Scientist: An aspartate in a target loop, ringed by antibody arginines, stands out at this site. The target is a carrier domain-containing protein from Actinomycetes: MDHDEALEKVKESILRVVPDADFTRLSPDEPLRETLDIDSMDFLGIVEVLIERTGLRIDEDDYPHLATLSSSADFLVTHGA

The starting antibody Fv is: VH: QVQLQESGPGLVKPSETLSLTCTVSGFSVTRYSVHWVRQAPGKGLEWLGVIDDDGSTHYNTPFTSRLTISVDTSKNQFSLKLSSVTAADTAVYYCARGRQPRLRHWGQGTLVTVSS VL: EIVLTQSPDFQSVTPKEKVTITCRASQSVDKVLHWYQQKPDQSPKLLIKHASNLSSGIPSRFSGSGSGTDFTLTINSLEAEDAATYYCQQFSGGRLTFGQGTKLEIK

Backbone model:
Amino acid sequence: MDHDEALEKVKESILRVVPDADFTRLSPDEPLRETLDIDSMDFLGIVEVLIERTGLRIDEDDYPHLATLSSSADFLVTHGA
Amino acid sequence: QVQLQESGPGLVKPSETLSLTCTVSGFSVTRYSVHWVRQAPGKGLEWLGVIDDDGSTHYNTPFTSRLTISVDTSKNQFSLKLSSVTAADTAVYYCARGRQPRLRHWGQGTLVTVSS
Amino acid sequence: EIVLTQSPDFQSVTPKEKVTITCRASQSVDKVLHWYQQKPDQSPKLLIKHASNLSSGIPSRFSGSGSGTDFTLTINSLEAEDAATYYCQQFSGGRLTFGQGTKLEIK
Repeated sequence: MDHDEALEKVKESILRVVPDADFTRLSPDEPLRETLDIDSMDFLGIVEVLIERTGLRIDEDDYPHLATLSSSADFLVTHGA
Repeated sequence: QVQLQESGPGLVKPSETLSLTCTVSGFSVTRYSVHWVRQAPGKGLEWLGVIDDDGSTHYNTPFTSRLTISVDTSKNQFSLKLSSVTAADTAVYYCARGRQPRLRHWGQGTLVTVSS
Repeated sequence: EIVLTQSPDFQSVTPKEKVTITCRASQSVDKVLHWYQQKPDQSPKLLIKHASNLSSGIPSRFSGSGSGTDFTLTINSLEAEDAATYYCQQFSGGRLTFGQGTKLEIK
């Protein structure tokens, strides 16, 4: 999948957990969790949705790569989802 | 670490203006909305209003003529002014931060008593 | 304006009981309804987000359900520290509203 497809999958996965998330005020390189006010339970929920939708294995060691919209999309592209 | 701390006088005379400050740390005052909520003794939570990250304000209807919420970005401070107070304005006043909004971060609250 | 009506206003409860609190919205809020716990002399604490998502650090005995206009907060095995007042909250049309509160006391 290309980066734009990956970015949309990331946004869709966030919306499954935070249905009122507003991406119009979030640049792709901003810290995702602080900017959207996502706590650790929301983040774990989003990871679960990403695993479900992509089939990728995502471990705790991977979490630093999921810090922004852009880095999350890069992670999906790099790992062949 | 996100922190909010309310401060101001504990006692205000009737007909005067209640003035409170919310000092914040751990976030940029230009990126988040801050809400003011009060609670009269033994009563429920009452939303007063919000200042959004673009500086626009929205006030709860009963307070539109008496309430001003503002921000001083150089001091990392939000302010609340409520004019023409009566005994009915006696309450604990909170500032809180949230987005979309669910209010995840609250100050400890400050009691304001309106009495002669 | 959307009015949130909680039930009951007050309940005396015994430890280890299952406790259920309801919140009814005057108009649909979909899943965008949040629950707060406030213990005496403390600030409110965000308990449940978006009807059913536990906030970080909240014990799993708390759960939430509902969508649209009818919402439920459940405590599956009440503990003494759960004696508090509980509020539901929504935001729409630039206005934030709370339910009137439900106070739980230990019997």

Colleague: That is Asp37, on an acidic surface that includes Asp20 and Asp39. I label antibody residues heavy or light, unlabelled residues are the target's, and numbering is sequential along each chain. Every structure and binding outcome here is predicted, not measured.

Scientist: Heavy Arg102 pairs with Asp20 and hydrogen-bonds to the Leu36 and Asp37 backbone. Light Lys49 pairs with Asp39 and Asp42, while light Leu54 grazes Asp39 and Met41. Does heavy R102Q + light K49R + light L54V affect binding?

Colleague: It seems to: predicted binding weakens sharply, and no reliable pose emerges. Losing the charge facing Asp20 is a plausible cause, but the mutations aren't separated.

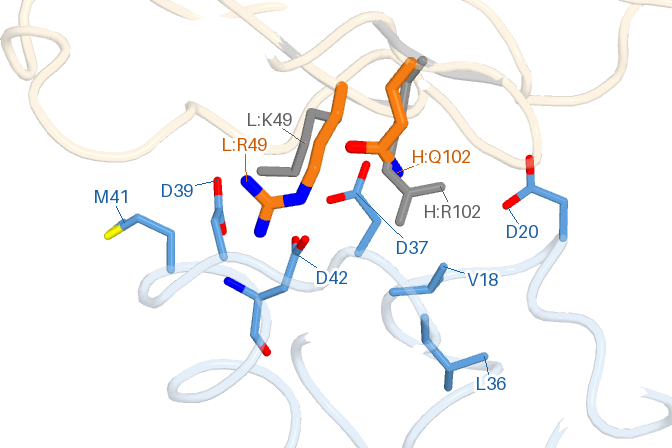
Heavy R102Q + light K49R is overlaid on the parent pose, with old side chains gray, new ones orange, and target residues including Asp20, Asp39 and Asp42 blue. Only one of the repeated predictions is pictured each time, with dashes for its possible hydrogen bonds; the description keeps to bonds found in a majority of the models.

Scientist: Heavy Gln100 rests against Asp20 and hydrogen-bonds to its backbone. Heavy Arg104 pairs with Asp37 and lies against Asp39. Does heavy Q100S + R104S gain or lose affinity?

Colleague: It loses much of its predicted affinity, leaving its placement uncertain. Serines may be too short to preserve these CDR-H3 contacts.

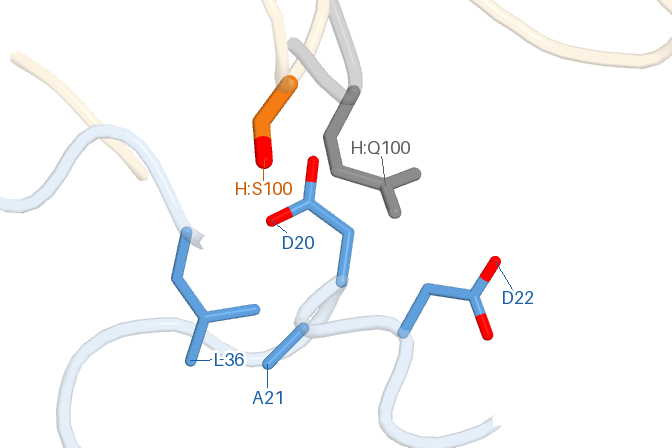
Heavy Q100S is shown with Asp20, Ala21 and Asp22.

Scientist: Heavy Phe27 has no steady contact, heavy Gly98 brushes Asp37, and heavy Arg99 lies against Thr35 and Leu36, bonding to the Thr35 backbone. Does heavy F27L + G98N + R99G leave binding unchanged?

Colleague: No, computed binding falls steeply, without a dependable pose. Removing the arginine and shifting the flexible glycine could disturb CDR-H3.

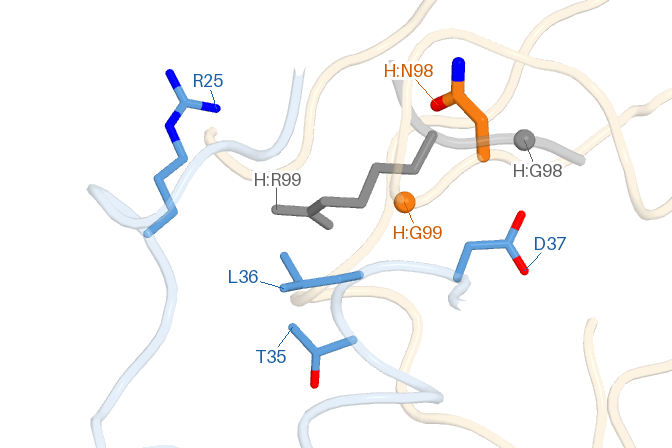
Heavy G98N + R99G appears with Thr35, Leu36 and Asp37.

Scientist: Heavy Asp54, in CDR-H2, only grazes Arg25. Tell me whether heavy D54V affects binding.

Colleague: Predicted binding weakens greatly, and no clear pose remains. So faint a contact doesn't explain that, though negative charge near Arg25 may matter.

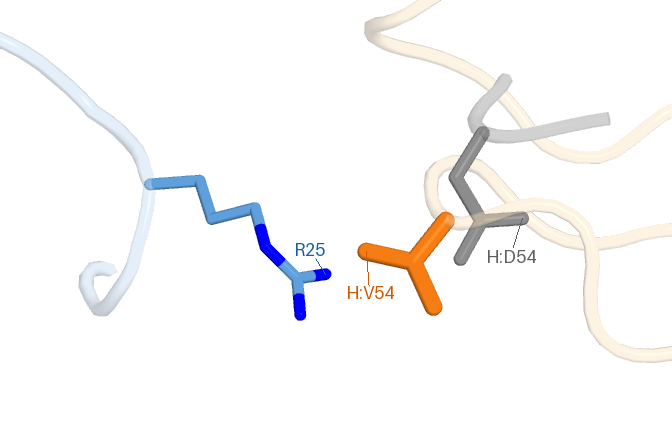
Heavy D54V is shown with Arg25.

Scientist: Does heavy R104S alone, replacing the arginine that meets Asp37 and Asp39, gain or lose affinity?

Colleague: It is predicted to lose a great deal, with no trustworthy placement. This mutation is damaging by itself, probably because serine cannot form the Asp37 salt bridge.

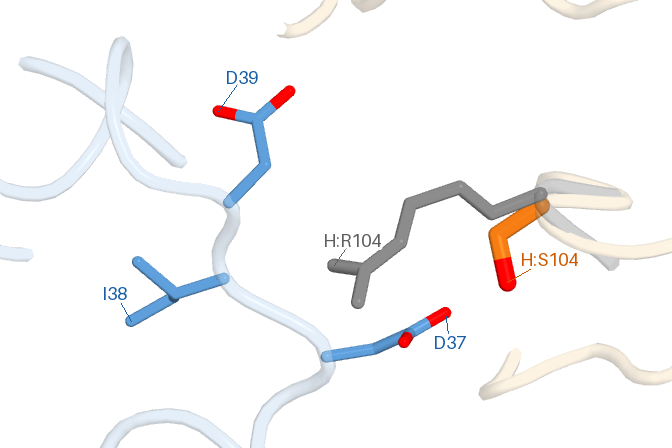
Heavy R104S is overlaid on the parent pose with Asp37 and Asp39.

Scientist: Does heavy Q100G, removing the side chain resting on Asp20, leave binding unchanged?

Colleague: No, modelled binding drops sharply and the pose is unresolved. Glycine may both sacrifice packing and loosen the loop.

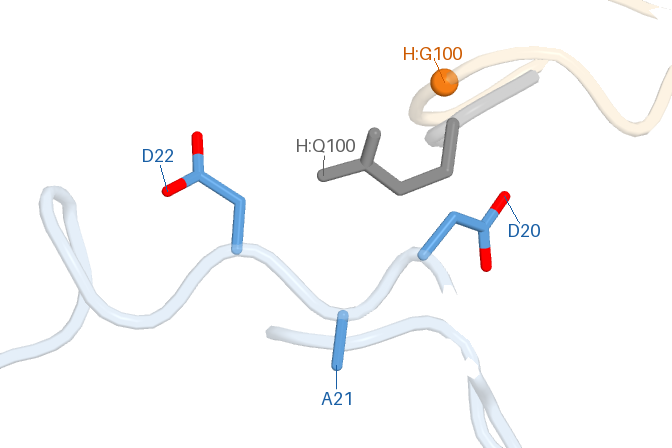
Heavy Q100G appears with Asp20, Ala21 and Asp22.

Scientist: Heavy Asp53, in CDR-H2, forms a salt bridge with Arg25. Does heavy D53R affect binding?

Colleague: It seems to: predicted binding weakens. There is no reliable pose, but an arginine facing Arg25 would probably be repelled. The parent sequence is still the starting one.

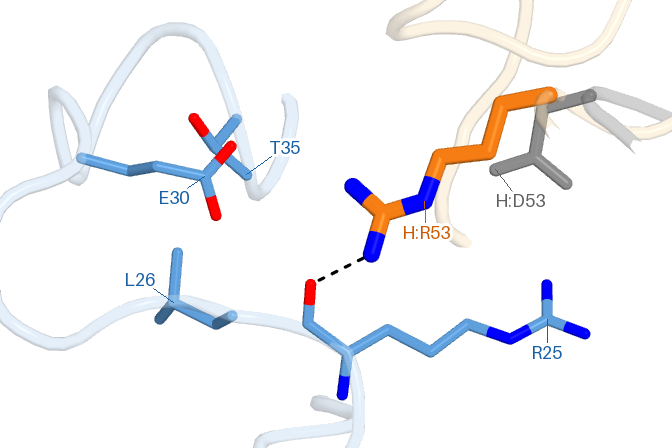
Heavy D53R is shown with Arg25 and Glu30.

Scientist: Heavy Arg31 pairs with Glu30 and hydrogen-bonds to Thr35. Heavy Gly98 skims Asp37, and light Ser55 skims Asp39 and Met41. Does heavy R31K + heavy G98Y + light S55I gain or lose affinity?

Colleague: It loses heavily in the prediction, with no settled pose. Lysine's shorter reach or crowding by the bulkier replacements could be responsible.

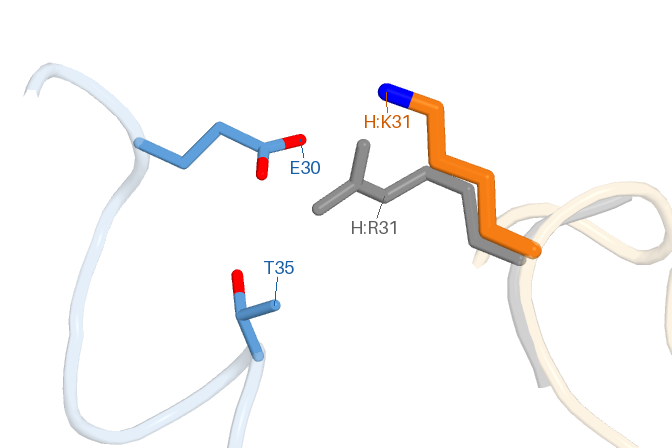
Heavy R31K is overlaid on the parent pose with Glu30 and Thr35.

Scientist: Heavy Tyr32, in CDR-H1, hydrogen-bonds to the Glu34 backbone. Does heavy Y32F leave binding unchanged?

Colleague: No, predicted binding goes up, and the mutation enters the parent sequence. The ring loses that bond and settles against Asp37, suggesting that packing matters more here than the hydroxyl.

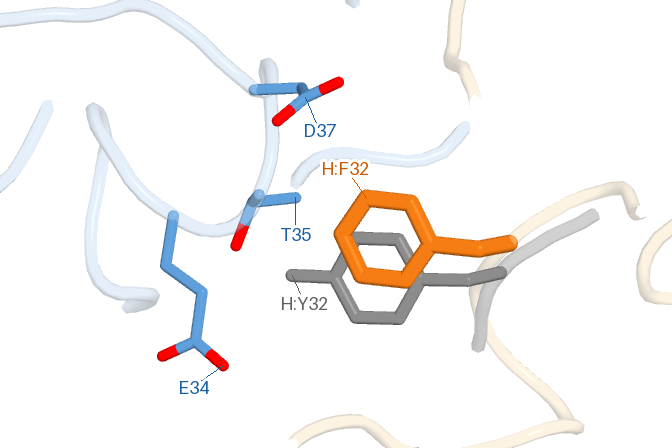
Heavy Y32F appears with Glu34, Thr35 and Asp37.

Scientist: Heavy Gln100 now lies along Asp20, Ala21 and Asp22. Heavy Arg104 still pairs with Asp37, and light Ser55 grazes Asp39 and Met41. Does heavy Q100L + heavy R104S + light S55H affect binding?

Colleague: Computed binding weakens greatly. Heavy Leu100 touches Asp20 and Ala21, heavy Ser104 hydrogen-bonds to Asp37, and light His55 bonds to Asp39. These apparently cannot replace the lost salt bridge and Asp22 contact.

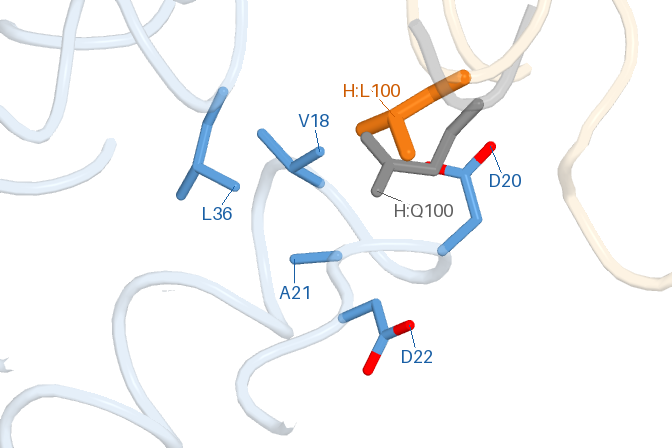
Heavy Q100L is shown with Asp20, Ala21 and Asp22.

Scientist: Heavy Arg31 holds Glu30 and Thr35, heavy Gly98 has no steady contact, and heavy Arg99 bonds to the Thr35 backbone. Does heavy R31K + G98H + R99T gain or lose affinity?

Colleague: A large loss is predicted, without a convincing pose. Every variant replacing heavy Gly98 so far fares badly, but always alongside other mutations, so its role remains uncertain.

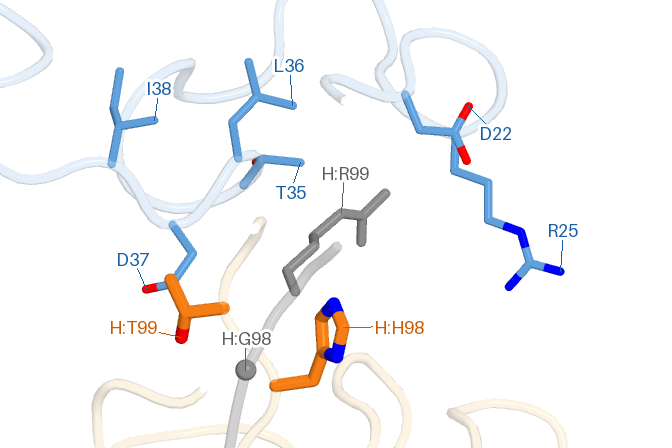
Heavy G98H + R99T is overlaid on the parent pose with Thr35, Leu36 and Asp37.

Scientist: Heavy Pro101 makes no lasting contact, while light Val32, in CDR-L1, touches Asp20. Does heavy P101T + light V32L leave binding unchanged?

Colleague: No, predicted binding rises greatly, and both join the parent sequence. Heavy Thr101 hydrogen-bonds to Asp20 through its backbone and side chain, while light Leu32 covers Pro19 and Asp20. Elsewhere, heavy Arg99 gains a bond to the Asp22 backbone, and heavy Arg31 trades its Thr35 bond for the Arg25 backbone. Threonine supplies donors that proline lacks and leucine reaches farther than valine, so either or both may help.

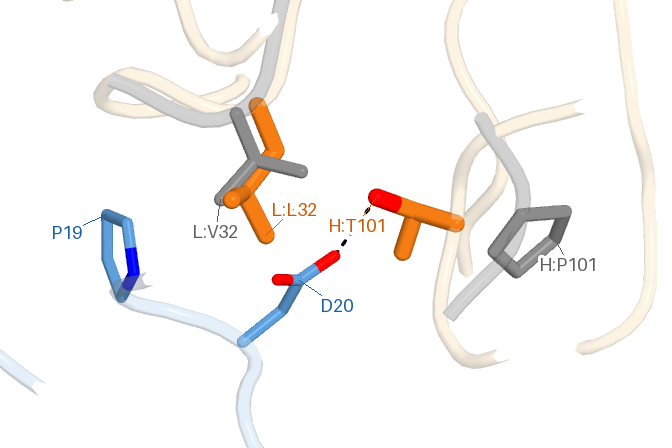
Heavy P101T + light V32L appears with Pro19 and Asp20.

Scientist: Heavy Thr30 brushes Arg25. Heavy Arg99 bonds to the backbone of Asp22 and Thr35 and lies against Leu36 and Asp37. Tell me whether heavy T30D + R99P affects binding.

Colleague: It seems to: modelled binding weakens sharply. Heavy Asp30 makes no steady contact, and heavy Pro99 keeps only the Asp37 packing. Heavy Gln100 and light Ser56 also lose bonds to the target backbone, so proline may be distorting the fit.

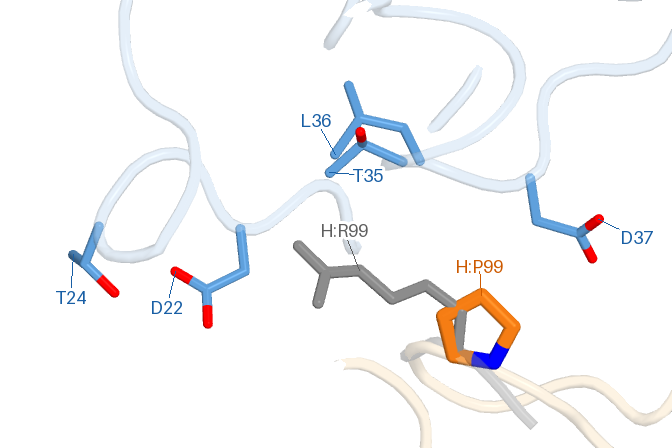
Heavy R99P is shown with Asp22, Thr35 and Asp37.

Scientist: Heavy Ser33 and heavy Ser56 have no stable contacts, and heavy Asp53 pairs with Arg25. Does heavy S33E + D53L + S56D gain or lose affinity?

Colleague: It gains predicted affinity and becomes the parent sequence. Heavy Leu53 lies against Arg25, heavy Asp54 takes over the salt bridge, and heavy Arg99 pairs with Asp22 while leaving Leu36. Neither new acidic residue makes steady contact. Combining packing with charge pairing may suit Arg25, though no single mutation can take the credit.

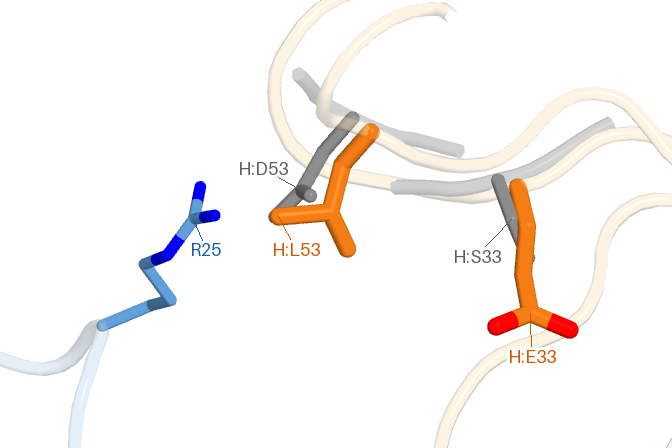
Heavy S33E + D53L appears with Arg25.

Scientist: Heavy Arg31 holds Glu30 and Thr35, and heavy Phe32 rests on Asp37. Heavy Gln100 spans Asp20 to Asp22 and bonds to the backbone of Asp22 and Leu36. Does heavy R31Y + F32Y + Q100R leave binding unchanged?

Colleague: No, computed binding goes down. Heavy Tyr31 hydrogen-bonds to Glu30, and heavy Tyr32 to the backbone of Glu34 and Asp37. Heavy Arg100 pairs with Asp22, but heavy Arg99 loses that pairing. The new bonds may not repay losing the Glu30 salt bridge and Leu36 contact.

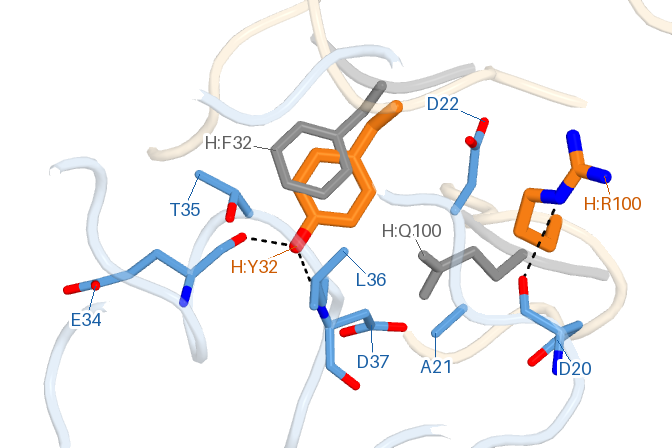
Heavy F32Y + Q100R is shown with Asp20, Asp22, Glu34 and Asp37.

Scientist: Heavy Arg31 pairs with Glu30, and heavy Arg104 with Asp37. Does heavy R31Y + R104E affect binding?

Colleague: Predicted binding weakens greatly. Heavy Tyr31 keeps only a hydrogen bond to Glu30, while heavy Glu104 puts negative charge beside Asp37 and Asp39. Repulsion probably compounds the lost salt bridges.

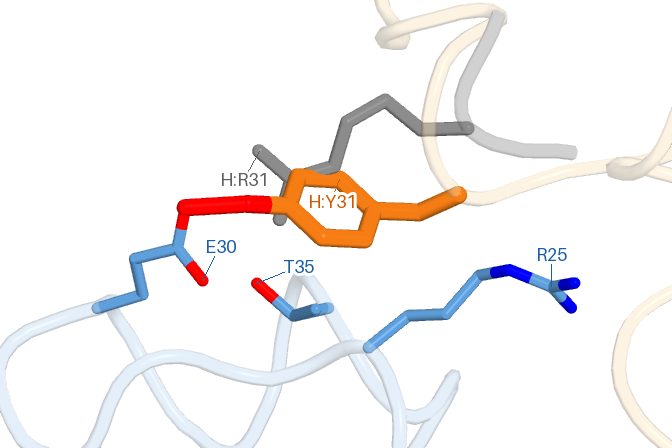
Heavy R31Y appears with Arg25, Glu30 and Thr35.

Scientist: Which variant ranks highest overall?

Colleague: The one carrying heavy Y32F + S33E + D53L + S56D + P101T and light V32L. It has a confidently modelled interface and is predicted to bind far better than the start.

Its sequence is: VH: QVQLQESGPGLVKPSETLSLTCTVSGFSVTRFEVHWVRQAPGKGLEWLGVIDLDGDTHYNTPFTSRLTISVDTSKNQFSLKLSSVTAADTAVYYCARGRQTRLRHWGQGTLVTVSS VL: EIVLTQSPDFQSVTPKEKVTITCRASQSVDKLLHWYQQKPDQSPKLLIKHASNLSSGIPSRFSGSGSGTDFTLTINSLEAEDAATYYCQQFSGGRLTFGQGTKLEIK

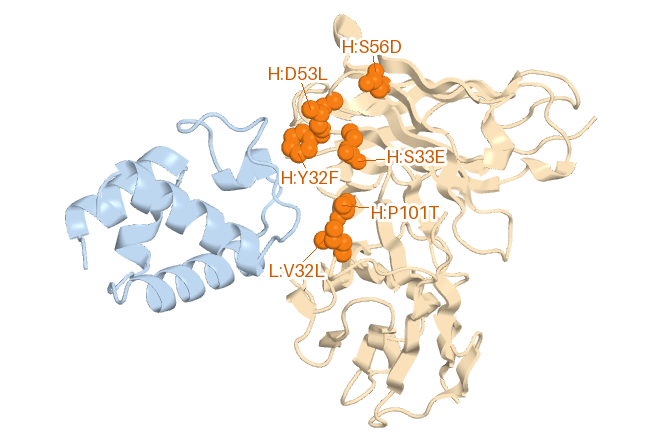
The final complex shows the target in pale blue, the antibody in pale orange, and side chains differing from the start as orange spheres.

Scientist: What does this target want from a binder?

Colleague: The predictions favor positive charges facing its acidic residues: heavy Arg97 and heavy Arg104 at Asp37, heavy Arg102 at Asp20, heavy Arg99 at Asp22, heavy Arg31 at Glu30, and light Lys49 at Asp39 and Asp42.

Around Asp20, they favor polar residues that both pack and hydrogen-bond, heavy Gln100 and heavy Thr101, alongside nonpolar light Leu32. They prefer phenylalanine to tyrosine at heavy position 32. Arg25 appears to suit an acidic partner with a nonpolar neighbor, heavy Asp54 and heavy Leu53. Several of these preferences rest on modelled contacts or combined mutations.

The clearest things to avoid, from predictions for single mutations, are serine in place of heavy Arg104, glycine in place of heavy Gln100, valine in place of heavy Asp54, and an arginine at heavy position 53 facing Arg25.